# Side-chain replacements in a nanobody designed against an acylphosphatase

The starting design was a nanobody (VHH) modelled against a largely helical face of an acylphosphatase from a Cloacimonadota bacterium. All structures here, and every gain, loss or tie, were computed rather than measured.

Target sequence: MAVWELTVTGRVQGVGFRWFVKRLALGMEVTGWVRNMPDSSVLVLAQAQEDVLNVFVSLMRLGNSRASVAKIDISPLDDSKDYYDFEIRK

Starting nanobody: QVQLVESGGGLVQAGGSLRLSCAASGSISNAKVSGWYRQAPGKQRELVAAIVPLGITGYADSVKGRFTLSRDNAKNTVYLQMNSLKPEDTAVYYCNVYLSEQYWGQGTQVTVSS

Modelled complex:
Amino acid sequence: MAVWELTVTGRVQGVGFRWFVKRLALGMEVTGWVRNMPDSSVLVLAQAQEDVLNVFVSLMRLGNSRASVAKIDISPLDDSKDYYDFEIRK
Amino acid sequence: QVQLVESGGGLVQAGGSLRLSCAASGSISNAKVSGWYRQAPGKQRELVAAIVPLGITGYADSVKGRFTLSRDNAKNTVYLQMNSLKPEDTAVYYCNVYLSEQYWGQGTQVTVSS
């Protein structure tokens, strides 16, 4: 199990991107959360097996039909907490 | 353990079409991910197309509109229809299925001549 902090930049707010990320996470059994950031980026905390996280990032980069993902920065974190659901945070 | 066998690769002229098939030895209906990656010489392996549960299908920008991913759960088979092929699509194409763990095929060569 790994925990990654993902910073997503591009046209990713106000286009349904957080709901897309939640749907993707539920389908792939990724846990954690997603939120909009004041600088117009989206922050995702994702917990799963590392190879699942690699696919999750790849599919997030493709985005939904309305979003345009420019970059995803990956910051691996210490795996000290377990997440059991995937939620949208404000 | 699930085995994946790709078929349908080959040599084709630019503008042509190929249909890749990936037959699984067991059920893939509960897969977290089903899809295709490719690796060109000297490049990193890249995601081409994937389908996940809840009706989500994704395509790399370089293939969007030209490639179509589908899955036939009754036949335990994943398909990649590749149209309007370009020399840049030349690569080894790998089937990928994630169930409880990740499974890969051995790969099938696709070569697109100009």

Residues are numbered sequentially along each chain, without an antibody numbering scheme. In the binder's CDR1, Lys32 lay against target Met28 and formed a salt bridge with target Glu29, while Val33 met target Val55. In CDR2, Val52, Pro53 and Ile56 covered target Met28, Gly27, Arg23 and Leu24, and Leu54 made a backbone hydrogen bond to target Arg23. Framework Leu47 rested on target Ser58 and Leu59, and CDR3 Tyr98 on target Val52.

## Trial 1: G58R

Binder Gly58, in CDR2, only grazed target Leu59 and Leu62. With arginine there, the design came out behind in the prediction and could not be placed reliably. A long, charged side chain probably suited this leucine patch poorly.

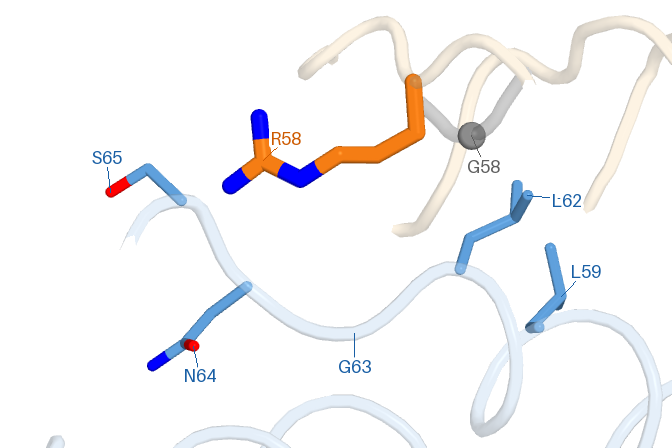
G58R beside target Leu59 and Leu62, with the old residue gray, the new one orange and target residues blue. Throughout, dashed lines are the polar contacts of just the one model drawn; some don't hold up in repeat predictions, and the text doesn't count them.

## Trial 2: I56S, Y59R and Y98K

Binder Ile56 had contacted target Arg23 and Leu24, Tyr59 had brushed target Leu62, and Tyr98 had met target Val52. The variant came out far behind the starting design in the prediction, without a dependable pose. Trading nonpolar surface for polar or charged groups at several sites was the likely cost.

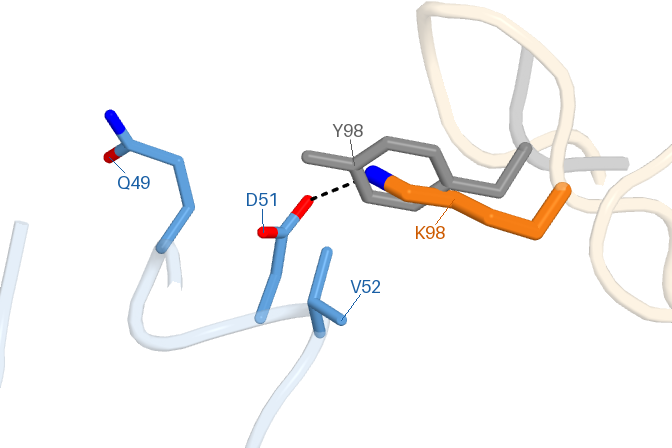
Y98K with target Gln49, Asp51 and Val52.

## Trial 3: I56L, G58V and S100N

Binder Ile56 sat on target Arg23 and Leu24, Gly58 skimmed target Leu59 and Leu62, and CDR3 Ser100 had no lasting contact. These replacements came out ahead in the prediction and were carried forward.

Leu56 kept the isoleucine's partners, Val58 reached target Phe20 and Leu62, and Asn100 stayed free. Binder Val52 gained target Gly27, while Lys32 lost its packing against target Glu29. Better hydrophobic coverage by Val58 was a plausible explanation, although it was not tested alone.

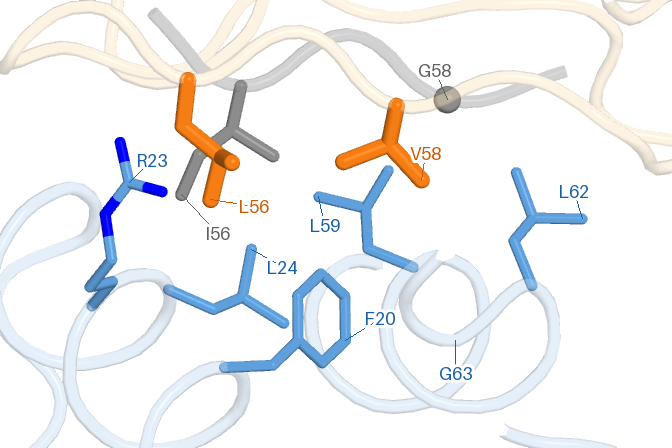
I56L and G58V with target Phe20, Arg23, Leu24 and Leu62.

## Trial 4: V33S, L54I and Y98R

In the best design so far, binder Val33 touched target Met28 and Val55, Leu54 touched target Leu26, and Tyr98 touched target Asp51 and Val52. The prediction put the variant far behind, and its placement was uncertain. Serine and arginine may both have been too polar for their surroundings.

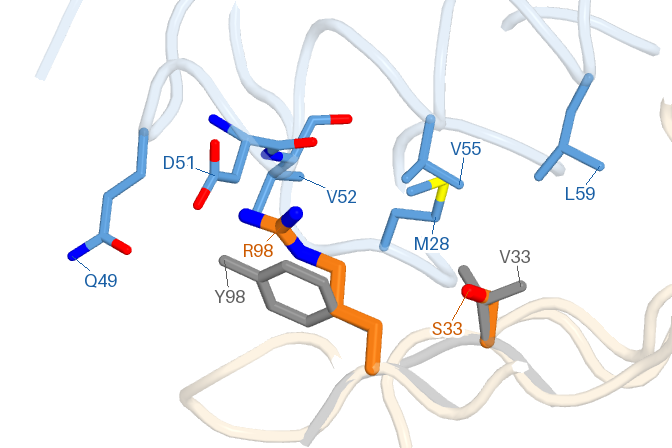
Y98R and V33S, laid onto the earlier design's pose, with target Met28, Asp51, Val52 and Val55.

## Trial 5: Y98L

The ring of binder Tyr98 lay against target Asp51 and Val52. Leucine came out ahead in the prediction and was retained.

Leu98 held both partners and added target Val55, suggesting that a compact aliphatic group fitted these valines better than a ring. Binder Lys32 also gained contacts with target Met28 and Val52. The advantage came despite binder Glu101 approaching the like-charged target Asp51.

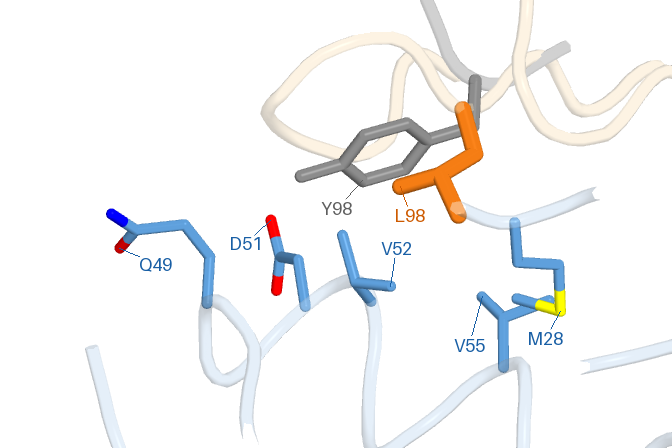
Y98L with target Asp51, Val52 and Val55.

## Trial 6: V52T and P53G

In CDR2, binder Val52 contacted target Leu24 and Gly27, and Pro53 also rested on that glycine. In the prediction the pair came out ahead, giving a new best design so far.

Thr52 kept only target Gly27, but Gly53 formed a backbone-to-backbone hydrogen bond with it, and binder Ala50 reached target Leu59. Unlike proline, glycine has an amide hydrogen and a flexible backbone, which may have allowed the bond. The two replacements were not separated.

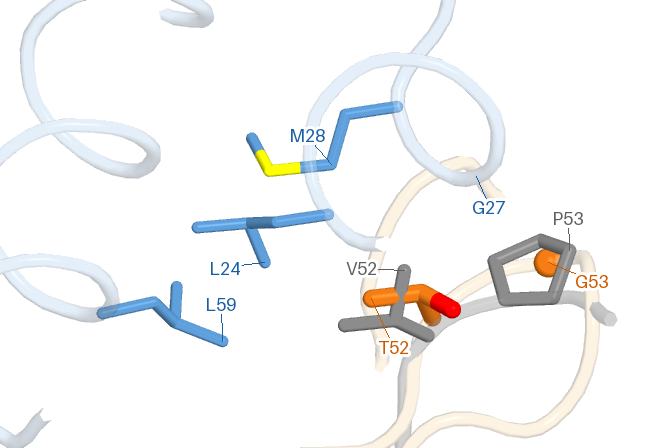
V52T and P53G with target Leu24, Gly27 and Met28.

## Trial 7: L56I and V58I

Binder Leu56 now spanned target Phe20, Arg23 and Leu24, and Val58 bridged target Phe20 and Leu62. The isoleucines came out behind in the prediction.

Ile58 added target Leu59, but binder Ala50 lost that contact, and Ile56 retained only target Arg23. Branching close to the backbone may have limited the reach of residue 56, though crowding at 58 was also possible.

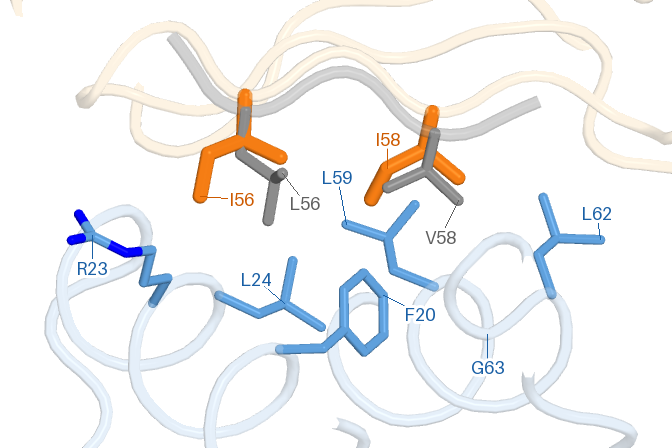
V58I and L56I with target Phe20, Arg23, Leu24, Leu59 and Leu62.

## Trial 8: L54V and L56F

Binder Leu54 leaned on target Leu26 and Gly27, and Leu56 on target Phe20, Arg23 and Leu24. The variant came out about level in the prediction and was not kept.

Val54 lost target Leu26, Phe56 preserved the leucine's contacts, and binder Asn100 picked up target Gln49. Position 56 apparently had room for a ring.

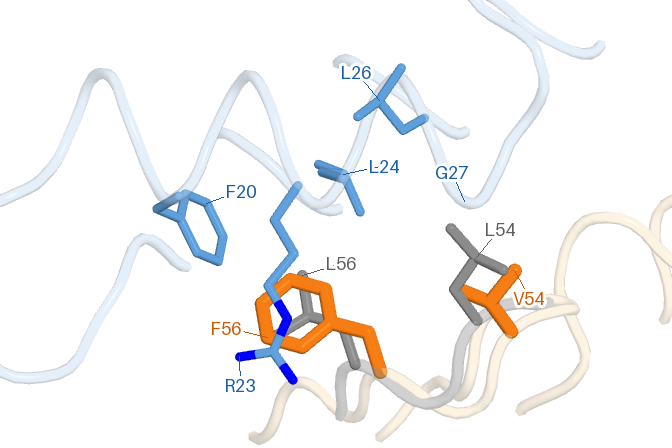
L56F and L54V with target Phe20, Arg23, Leu24, Leu26 and Gly27.

## Trial 9: K32R, L56I and L98K

Binder Lys32 touched target Met28 and Val52 and paired with target Glu29. Leu56 covered target Phe20, Arg23 and Leu24, and Leu98 covered target Asp51, Val52 and Val55. This combination came out far behind in the prediction.

Arg32 kept the salt bridge but lost target Val52, and Ile56 again held only target Arg23. Lys98 formed a salt bridge with target Asp51 while losing target Val55. Binder Thr52 gained target Met28, but Leu47 left target Ser58, and Gln102 lost its backbone hydrogen bond to target Asp51 and its contact with target Val55. The added ion pair seemingly could not offset the lost packing.

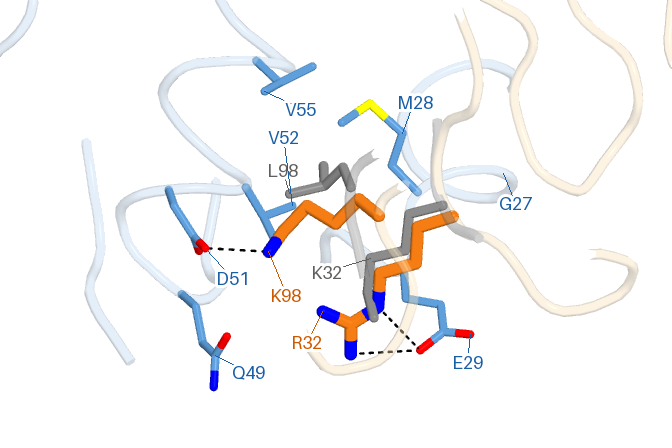
K32R and L98K with target Met28, Glu29, Asp51, Val52 and Val55.

## Trial 10: A50P and L99V

Binder Ala50, in CDR2, touched target Leu59, while CDR3 Leu99 scarcely met target Val52. The prediction left the variant roughly even with the best design so far, which stood.

Pro50 added target Leu62, and Val99 remained marginal. Binder Asn100 and Glu101 gained target Gln49 and Asp51, respectively. The contacts did not explain why these additions brought no advantage.

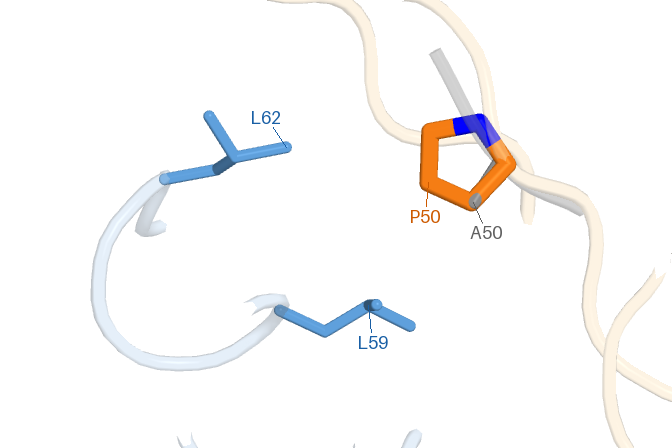
A50P with target Leu59 and Leu62.

## Trial 11: K32N and L98Q

Binder Lys32 supplied the salt bridge to target Glu29 and touched target Met28 and Val52, while Leu98 sat on target Asp51, Val52 and Val55. With amides at both positions, the design came out far behind in the prediction.

Asn32 kept only target Met28, and Gln98 only target Val52. Binder Ala50 lost target Leu59, and Gln102 again lost its hydrogen bond and its contact with target Val55. Both the missing charge pair and the reduced nonpolar packing probably mattered.

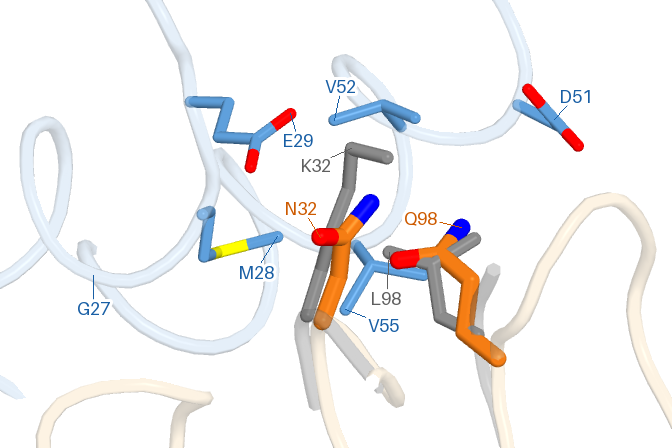
K32N and L98Q with target Met28, Glu29, Val52 and Val55.

## Trial 12: N100S, E101T and Q102S

In CDR3, binder Asn100 lightly touched target Gln49, Asp51 and Val52, and Glu101 grazed target Asp51. Gln102 made a backbone hydrogen bond to that aspartate and contacted target Val55. The variant came out essentially level in the prediction and was set aside.

None of the new residues held a stable contact, and binder Leu98 lost target Asp51. Either this stretch contributed little, or removing the glutamate's negative charge balanced the losses.

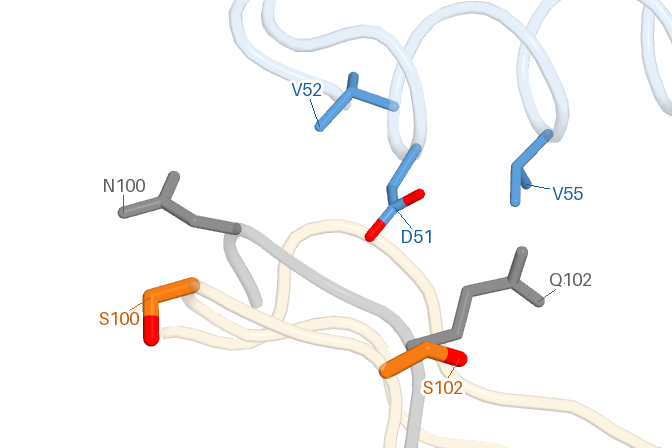
Q102S and N100S with target Asp51, Val52 and Val55.

## Trial 13: V33A, S34A and E101I

Binder Val33 contacted target Met28, Val55 and Leu59, its neighbour Ser34 had no regular partner, and Glu101 lay just within reach of target Asp51. Together the replacements came out ahead in the prediction and were adopted.

Ala33 only brushed target Met28 and Val55, Ala34 stayed free, and Ile101 remained marginal, while binder Thr52 gained target Met28. A smaller residue 33 may have eased the fit, or isoleucine may have relieved repulsion from target Asp51. The contacts did not settle this.

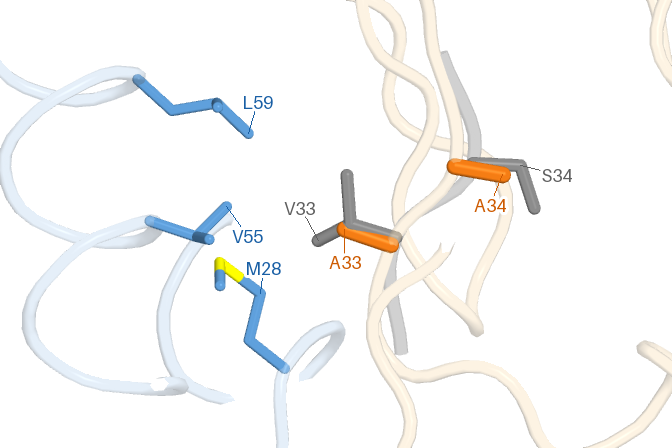
V33A and S34A with target Met28, Val55 and Leu59.

## Trial 14: T52S, L54I and N100Y

Binder Thr52 rested on target Gly27 and Met28, Leu54 rested on target Leu26 and Gly27, and Asn100 skirted target Gln49, Asp51 and Val52. The variant came out behind the best design so far in the prediction.

Ser52 lost target Met28, Ile54 lost target Leu26, and Tyr100 stayed peripheral. Binder Lys32 also stopped packing against target Glu29. Thinner coverage of this part of the target was the likely cause.

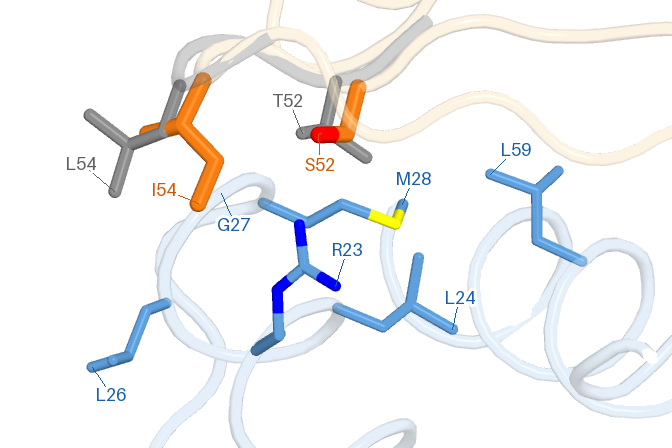
T52S and L54I with target Leu26, Gly27 and Met28.

## Trial 15: A33F, L54I and I101K

Binder Ala33 made faint contact with target Met28 and Val55, Leu54 lay on target Leu26 and Gly27, and Ile101 grazed target Asp51. In the prediction, this set came out far behind.

Phe33 pressed on target Val55 and Leu59, while binder Ala50 lost target Leu59 and Thr52 lost target Met28. Ile54 kept the leucine's contacts, and Lys101 remained marginal. The ring may have pushed CDR2 away, although every variant carrying Ile54 had also fallen behind.

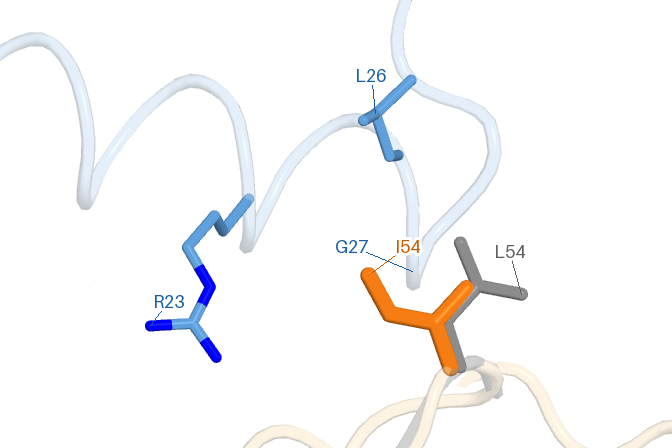
L54I with target Arg23, Leu26 and Gly27.

## Trial 16: Y59V

Binder Tyr59, in CDR2, had only a glancing contact with target Leu62. Valine came out about even in the prediction and was not retained. It touched the leucine just as lightly, while binder Ala60 gained a contact there, suggesting that the ring mattered little.

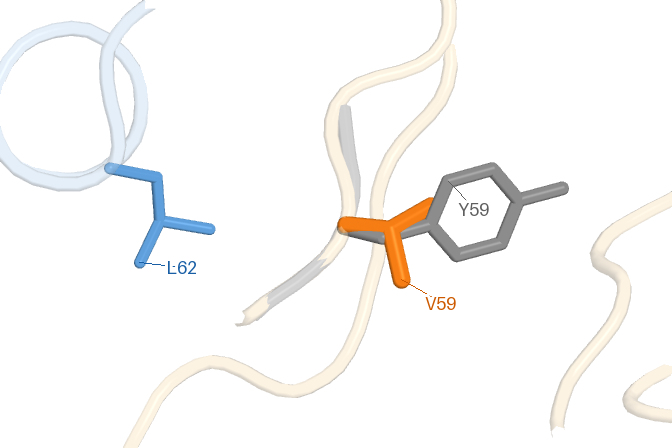
Y59V with target Leu62.

## The final design and what the target favored

The best design overall came from trial 13. It carried V33A, S34A, V52T, P53G, I56L, G58V, Y98L, S100N and E101I, and came out far ahead of the start in the prediction, with a confidently modelled interface.

Final nanobody: QVQLVESGGGLVQAGGSLRLSCAASGSISNAKAAGWYRQAPGKQRELVAAITGLGLTVYADSVKGRFTLSRDNAKNTVYLQMNSLKPEDTAVYYCNVLLNIQYWGQGTQVTVSS

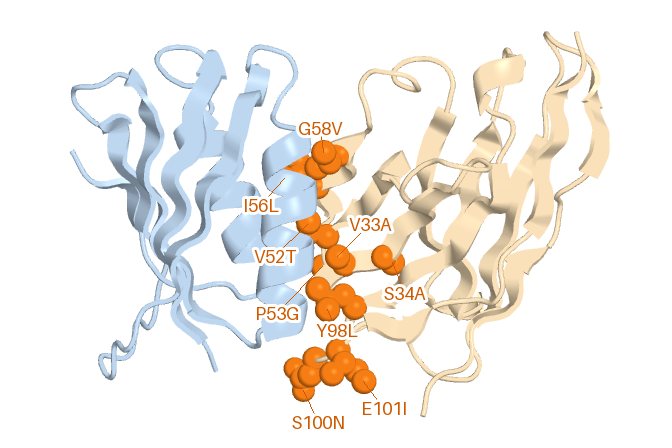
The final complex, with the target pale blue, the binder pale orange and side chains that differ from the start as orange spheres.

The predictions favored nonpolar coverage of the target's helices. Binder Leu98 suited target Val52 and Val55, Val58 suited target Phe20 and Leu62, and leucine or phenylalanine at binder position 56 spanned target Phe20, Arg23 and Leu24. Binder Leu47 and Ala50 covered target Leu59. Around target Leu26 to Glu29, the preferred binder residues were Thr52, Leu54, Gly53 with its backbone hydrogen bond, and Lys32 with its salt bridge. Binder positions 59 and 99 to 102 appeared more tolerant.

The predictions argued against arginine at binder position 58. Less directly, since other replacements accompanied them, they also disfavored charged or amide side chains at 98, loss of the positive charge at 32, a bulky ring at 33, and isoleucine at 54 or 56.